# A minibinder against a SLAP domain-containing protein

A tryptophan sits on a helix of this SLAP domain-containing protein from Bacillaceae, offering a partner both a broad aromatic face and a hydrogen-bond donor. Helices, strands and loops around it form the site addressed by a 63-residue minibinder. Every structure and every effect on binding described here is a computed prediction, not a measurement.

Target sequence: MQKLAFESAWDRTLAEKDRHEIERVFSGIHAEGKEGYQAVLLKTAFNHKREFLITVLLNNYSKIPMSLLGKKVVYKEKNRTIGEFESAYTLEIPAETSMPWTFIFPAGSLIDPLDGDSGELIIS

Starting binder: MPTDEEVIDKMVKAGKDLPSSFPFVAFVQDFLQNGATPEDAKEDFKEEFPEYYNEEEFEKLLQ

Predicted starting complex, target first:
Amino acid sequence: MQKLAFESAWDRTLAEKDRHEIERVFSGIHAEGKEGYQAVLLKTAFNHKREFLITVLLNNYSKIPMSLLGKKVVYKEKNRTIGEFESAYTLEIPAETSMPWTFIFPAGSLIDPLDGDSGELIIS
Amino acid sequence: MPTDEEVIDKMVKAGKDLPSSFPFVAFVQDFLQNGATPEDAKEDFKEEFPEYYNEEEFEKLLQ
């Protein structure tokens, strides 16, 4: 059975309204029969350093823990690659577990302008 | 010297009035992932959330 978990920084700092939004998104996933992992887009933003921030719910549907360390992270809009980087995040998502996470694209790493359309984060 | 938890607690107090916590959570996530010092975290918070920054509160933290 898929579980929702929060990494320590998230658990300590997430406001109740945003926690409830994540719980709502989690309640709407359909994990039966799925394998691998999926990222559900929650929010995007830029910080003061001009870094692009993408907050997702990471769904690990597999029976094996998923490590983010060394993974390739790609953000696309309408099949256009907007940016990519190699993850140095130390997060490990347990088997059959969903966890929120924010991916930060370094300043100047975007290779195409954002249109503001719904995007997709791909981790490989 | 303050612990990561004490730094995070100060940041939470300073940022509790933000319209959404996602940018703040991302800030704390990044702080912990990169192992920044409390002084670097203070300066970055001041730049990122200037309207929520209280210098007096953060200076007490760094003592």

The binder's second helix lies across that tryptophan, Trp10. Its first helix meets target Arg12 and Thr13, and its third reaches the target loop bearing His48 and Lys49. Each change is made to the working design, the best so far, which at first is the starting binder.

## The central helix and its flanks

The predicted effect of Gln29Arg on binding is detrimental. On the binder's second helix, Gln29 hydrogen-bonds to target Trp10 and the backbone of Thr102 while resting against Trp101 and Thr102. The arginine variant cannot be placed reliably, but a longer, charged side chain plausibly fits this arrangement poorly.

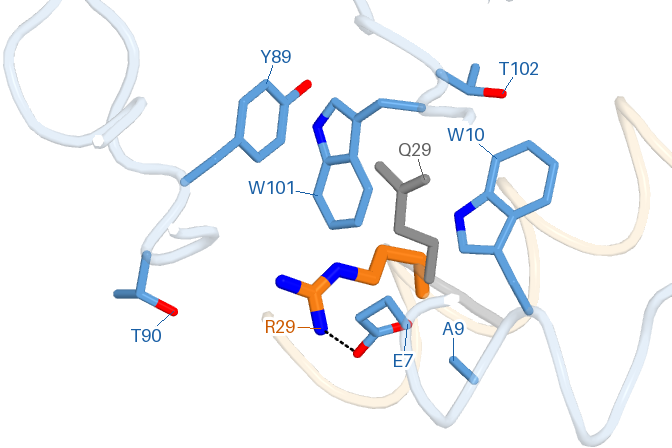
Gln29Arg, with the old side chain gray, the new one orange, and target residues, including Trp10, Trp101 and Thr102, blue. Dashes in these pictures mark polar contacts in a single prediction; the discussion ignores those that don't recur across predictions.

The next design carries Asp40Glu, and modelled binding is essentially unaffected. Neither acid makes lasting contact with the target from this third-helix position, so the working design keeps Asp40.

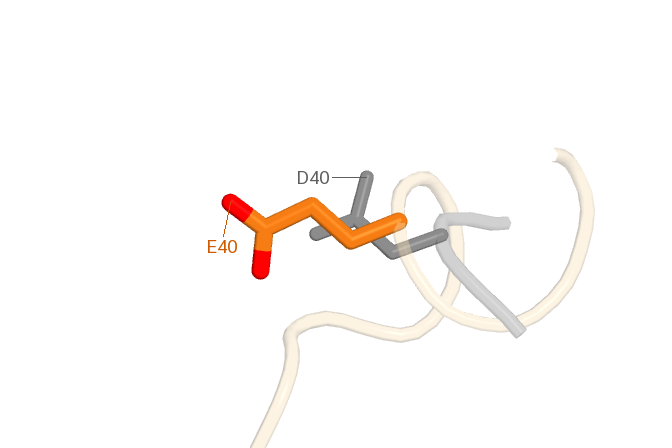
Asp40Glu, with no target residue near enough to be drawn.

Versus the working design, Asp44Ala is predicted to bind about equally well. It removes a salt bridge between the third helix and target Lys49 and puts nothing in its place. The ion pair apparently contributes little, as is common where water competes for the charges. Asp44 stays.

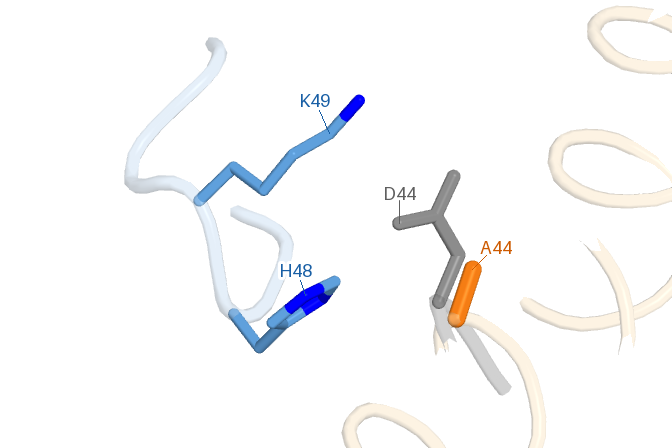
Asp44Ala beside target His48 and Lys49.

For the design combining Ile8Gln and Phe24His, computed binding is far weaker than that of the working design. Ile8, on the first helix, ordinarily lies against target Arg12, and Phe24, on the second, against Thr13. The variant has no dependable bound structure. Making both side chains polar may spoil this packing, though their effects cannot be separated.

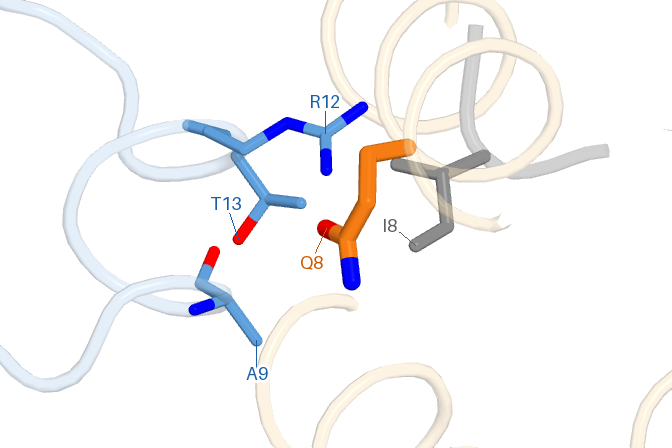
Ile8Gln near target Ala9, Arg12 and Thr13.

Ile8Asp with Gln29Ile is expected to render the binder far less potent. One change puts a charge where hydrocarbon met target Arg12, and the other removes the amide that bonded to Trp10 and Thr102. Either could be responsible, and the variant's placement is uncertain.

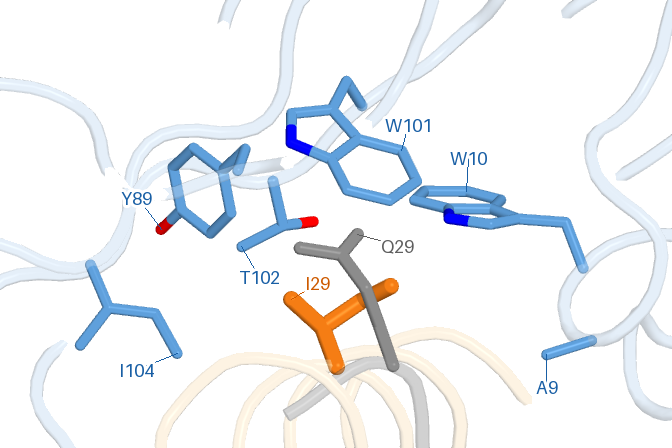
Gln29Ile among target Trp10, Tyr89, Trp101 and Thr102.

The predicted effect of Ala14Leu is strongly favorable, and this variant becomes the working design. Neither alanine nor leucine at this position of the binder's first helix steadily touches the target, so contacts do not explain the gain. Leucine may improve packing within the binder itself.

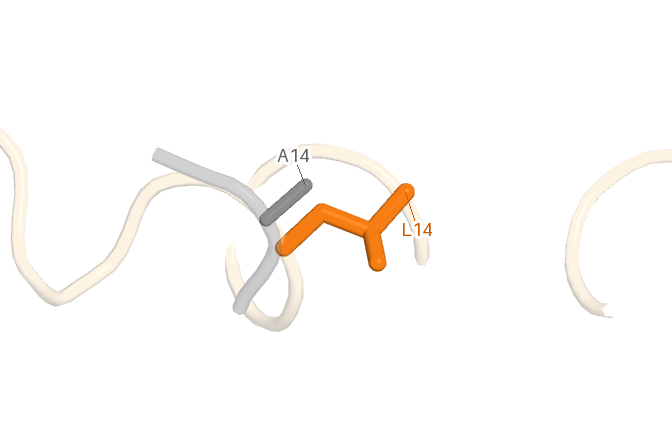
The binder's Ala14Leu change, with no target residue within drawing range.

## The pocket, the histidine loop and the strands

Here Glu5Ile and Phe22Pro are examined together, and modelled binding is greatly diminished. Binder Phe22 occupies a pocket formed by target Trp10, Leu14, Asp18, Ile22, Lys43 and Thr55, of which proline reaches only Asp18. On the first helix, Glu5's salt bridge to target Arg12 gives way to a glancing touch. Both the emptied pocket and the lost charge pair may contribute.

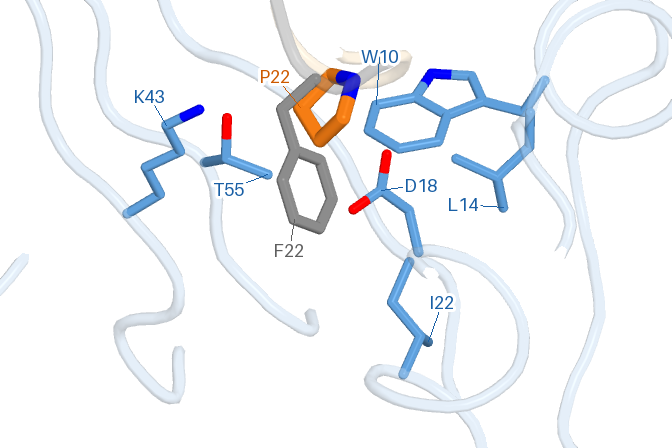
Phe22Pro amid target Trp10, Leu14, Asp18, Ile22, Lys43 and Thr55.

Against the working design, Glu48Ser is predicted to bind far worse. Glu48, on the binder's third helix, lies along target Asn47 and His48 and hydrogen-bonds to both the backbone and side chain of that histidine. Serine keeps only the side-chain bond, probably for lack of reach. Binder Phe22 also loses touch with target Leu14, and binder Asp44 with His48.

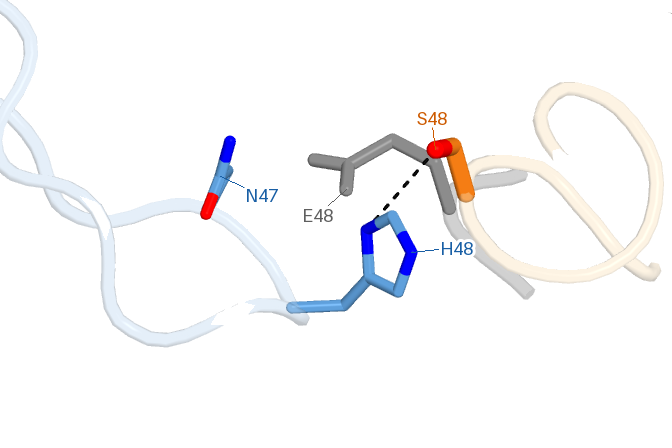
Glu48Ser beside target Asn47 and His48.

The Asp30Leu design is assessed next, and its computed binding is much weaker than the working design's. Asp30, on the second helix, rests against target Ile104. Leucine might seem a natural partner for isoleucine, yet the variant finds no reliable placement, and the contacts leave the loss unexplained.

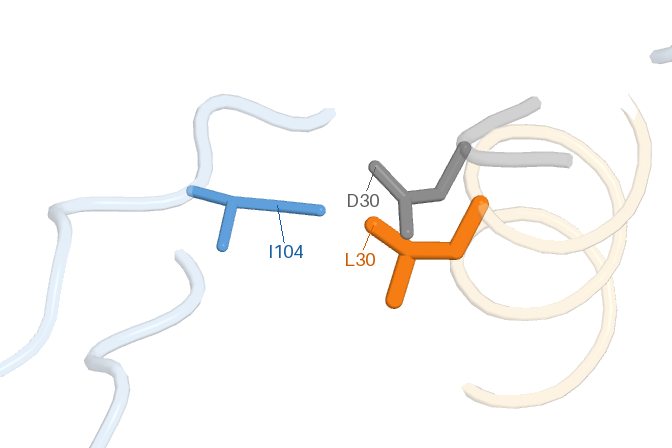
Asp30Leu next to target Ile104.

Phe22Asp with Gln29Leu is predicted to leave the binder far less potent. No trustworthy complex emerges, so any reason is an inference. Aspartate would bring a negative charge into a largely nonpolar pocket beside target Asp18, while leucine cannot reproduce glutamine's hydrogen bonds to Trp10 and Thr102.

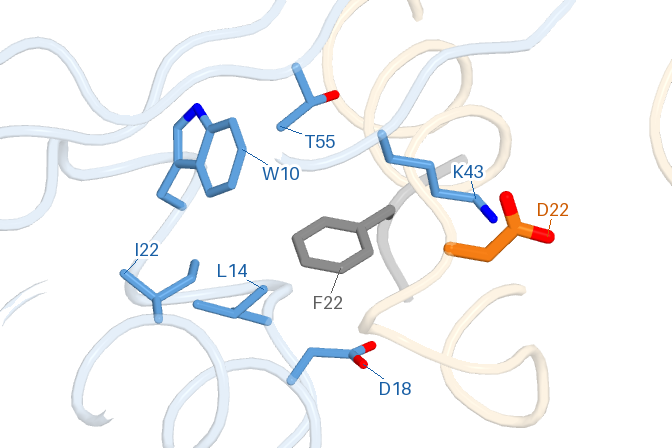
Phe22Asp, laid onto the earlier design's pose, with target Trp10, Asp18, Ile22 and Lys43.

The modelled effect of Glu48Tyr is detrimental. Tyrosine only brushes target Phe46, Asn47 and His48, and glutamate's hydrogen bonds are gone. Taken with the serine result, this suggests that the loop suits a flexible carboxylate of glutamate's length better than a hydroxyl on either a short chain or a ring.

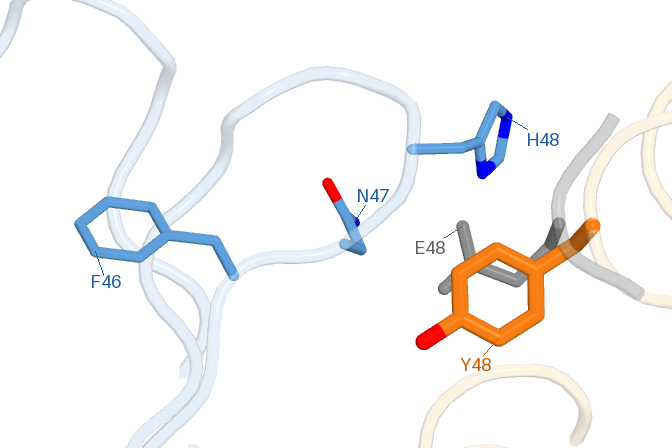
Glu48Tyr near target Phe46, Asn47 and His48.

Here the change is Gln29Phe, and predicted binding is sharply diminished. Although target Trp10 and Trp101 make the surroundings aromatic, the variant has no well-defined bound position. A phenyl ring adds bulk and cannot hydrogen-bond as the amide does, which probably outweighs any chance of stacking.

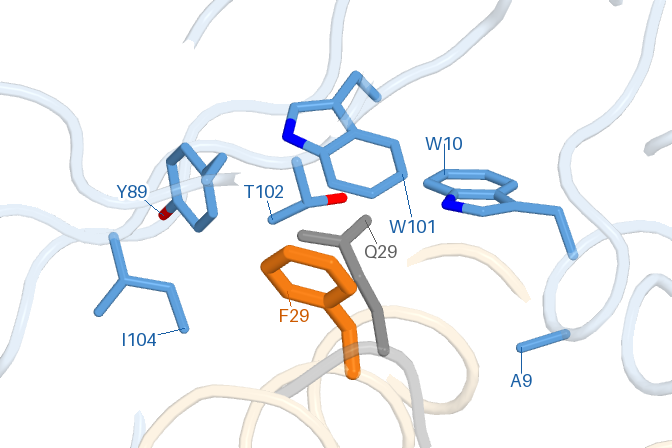
Gln29Phe among target Trp10, Tyr89, Trp101 and Thr102.

## Along the target helix from Ala9 to Thr13

Versus the working design, Glu5Asp with Leu32Val is predicted to bind better, and both changes are carried forward. Asp5 keeps the salt bridge to target Arg12 and adds a hydrogen bond to it through the binder's backbone. On the second helix, Leu32 only grazed target Ala9, and valine makes no lasting contact. The added bond is a plausible cause, but neither change is tested alone.

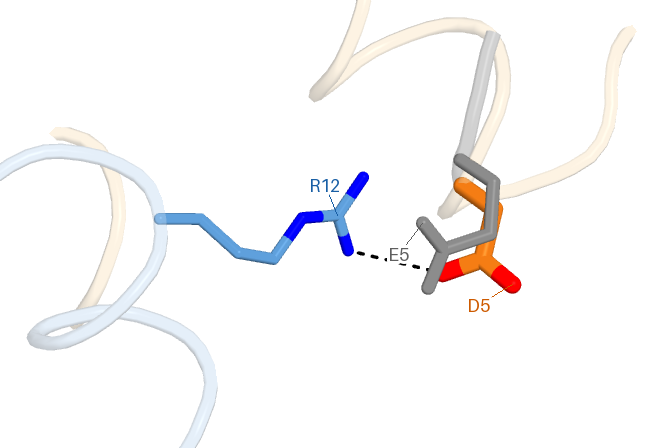
Glu5Asp beside target Arg12.

For the design pairing Phe22Met with Asp30Val, computed binding is far weaker than that of the working design. Methionine still meets target Asp18, Ile22 and Lys43 but loses Trp10 and Thr55, while valine preserves the contact with Ile104. A flexible chain may fill the pocket less well than a ring, though valine, a poor helix former, could share the blame.

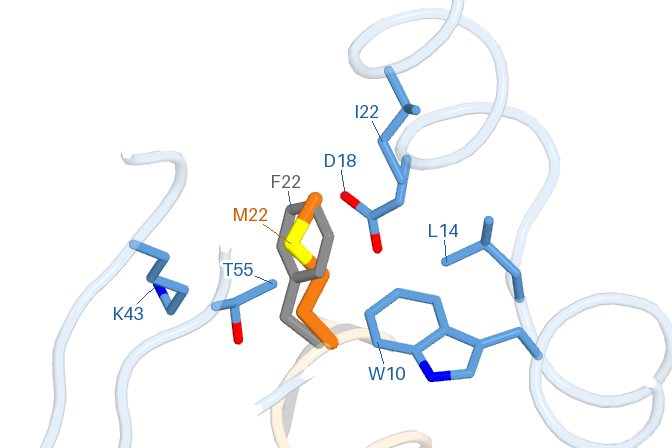
Phe22Met amid target Trp10, Asp18, Ile22, Lys43 and Thr55.

Phe24Leu is expected to render the binder far more potent, and it joins the working design. Leucine lies against target Thr13 as phenylalanine did, and binder Val12 regains a contact with that threonine seen in the starting complex. The smaller nonpolar side chain may let the first two helices settle more closely around Thr13.

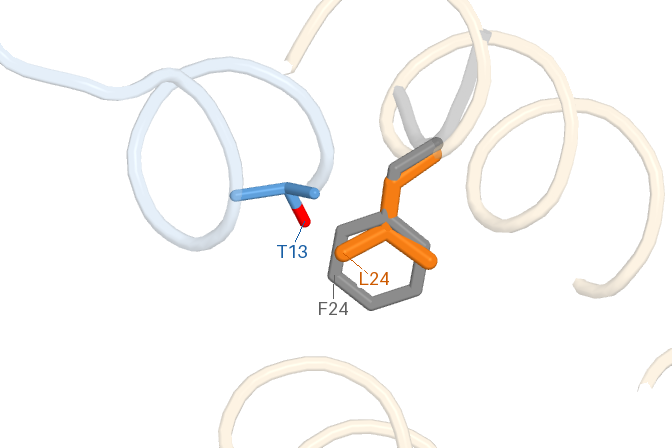
Phe24Leu next to target Thr13.

The predicted effect of Gln29Lys is strongly detrimental. Lysine touches target Ala9 and Trp101 but forfeits the hydrogen bonds to Trp10 and Thr102. Nearby, binder Asp30 leaves target Ile104, and binder Gln33 loses target Tyr89 and the backbone of Thr90. Binder Leu18, Ser20 and Phe22 gain contacts with target Lys17, Lys43 and Leu14, respectively, suggesting a shift of the helix that does not make up the loss.

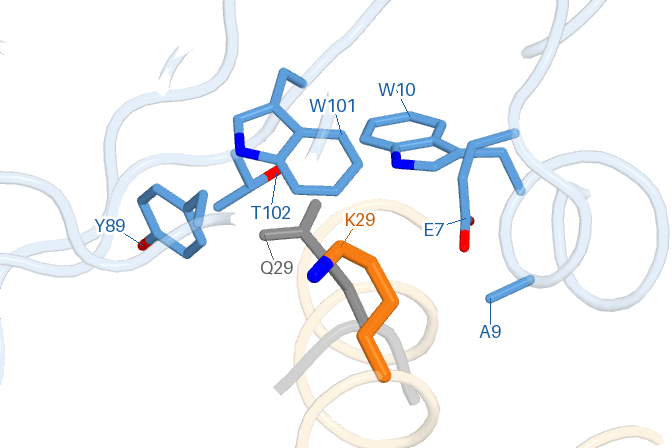
Gln29Lys among target Ala9, Trp10, Trp101 and Thr102.

Here Leu24Tyr and Asp44His are examined together, and modelled binding is greatly diminished. Tyrosine loses the contact with target Thr13, and histidine only skims Lys49, giving up aspartate's salt bridge and its packing against His48. Binder Phe22 does pick up target Leu14. The earlier tolerance of alanine at binder position 44 points toward tyrosine as the cause, but histidine may carry its own cost.

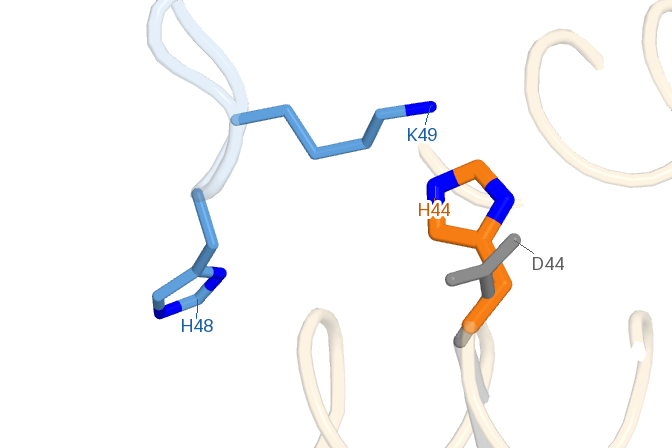
Asp44His beside target His48 and Lys49.

## The interface as a whole

The best design overall carries Glu5Asp, Ala14Leu, Phe24Leu and Leu32Val. It is predicted to bind far better than the start, and its interface is modelled with confidence.

Final binder: MPTDDEVIDKMVKLGKDLPSSFPLVAFVQDFVQNGATPEDAKEDFKEEFPEYYNEEEFEKLLQ

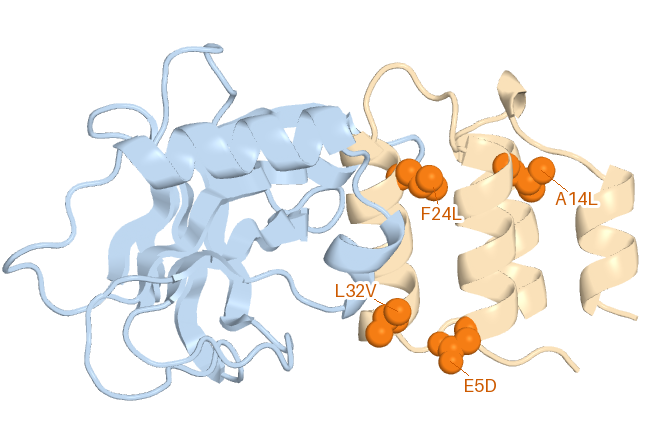
The final complex, with the target pale blue, the binder pale orange, and side chains that differ from the start as orange spheres.

The predictions favor a second helix that combines nonpolar packing with well-placed hydrogen bonds. Binder position 29 calls for glutamine, whose amide links target Trp10 to the backbone of Thr102. Arginine, lysine and phenylalanine each weaken predicted binding there. Phenylalanine at binder position 22 fills the pocket beside Trp10 most fully, although its replacements are seen only alongside other changes. Binder Ser21, Val25 and Gln33 also line the interface but are never varied.

Facing target Thr13, the models prefer leucine at binder position 24 to an aromatic ring. Facing Arg12, they support isoleucine at position 8 and aspartate at position 5, on the evidence of paired changes. The target's His48 loop favors glutamate at binder position 48, whereas the salt bridge to Lys49 appears dispensable. Away from the contact surface, leucine is strongly preferred to alanine at binder position 14.

The predictions argue against emptying the pocket, giving up the hydrogen bonds of binder Gln29 or Glu48, and making binder Asp30 hydrophobic merely because its neighbor on the target is.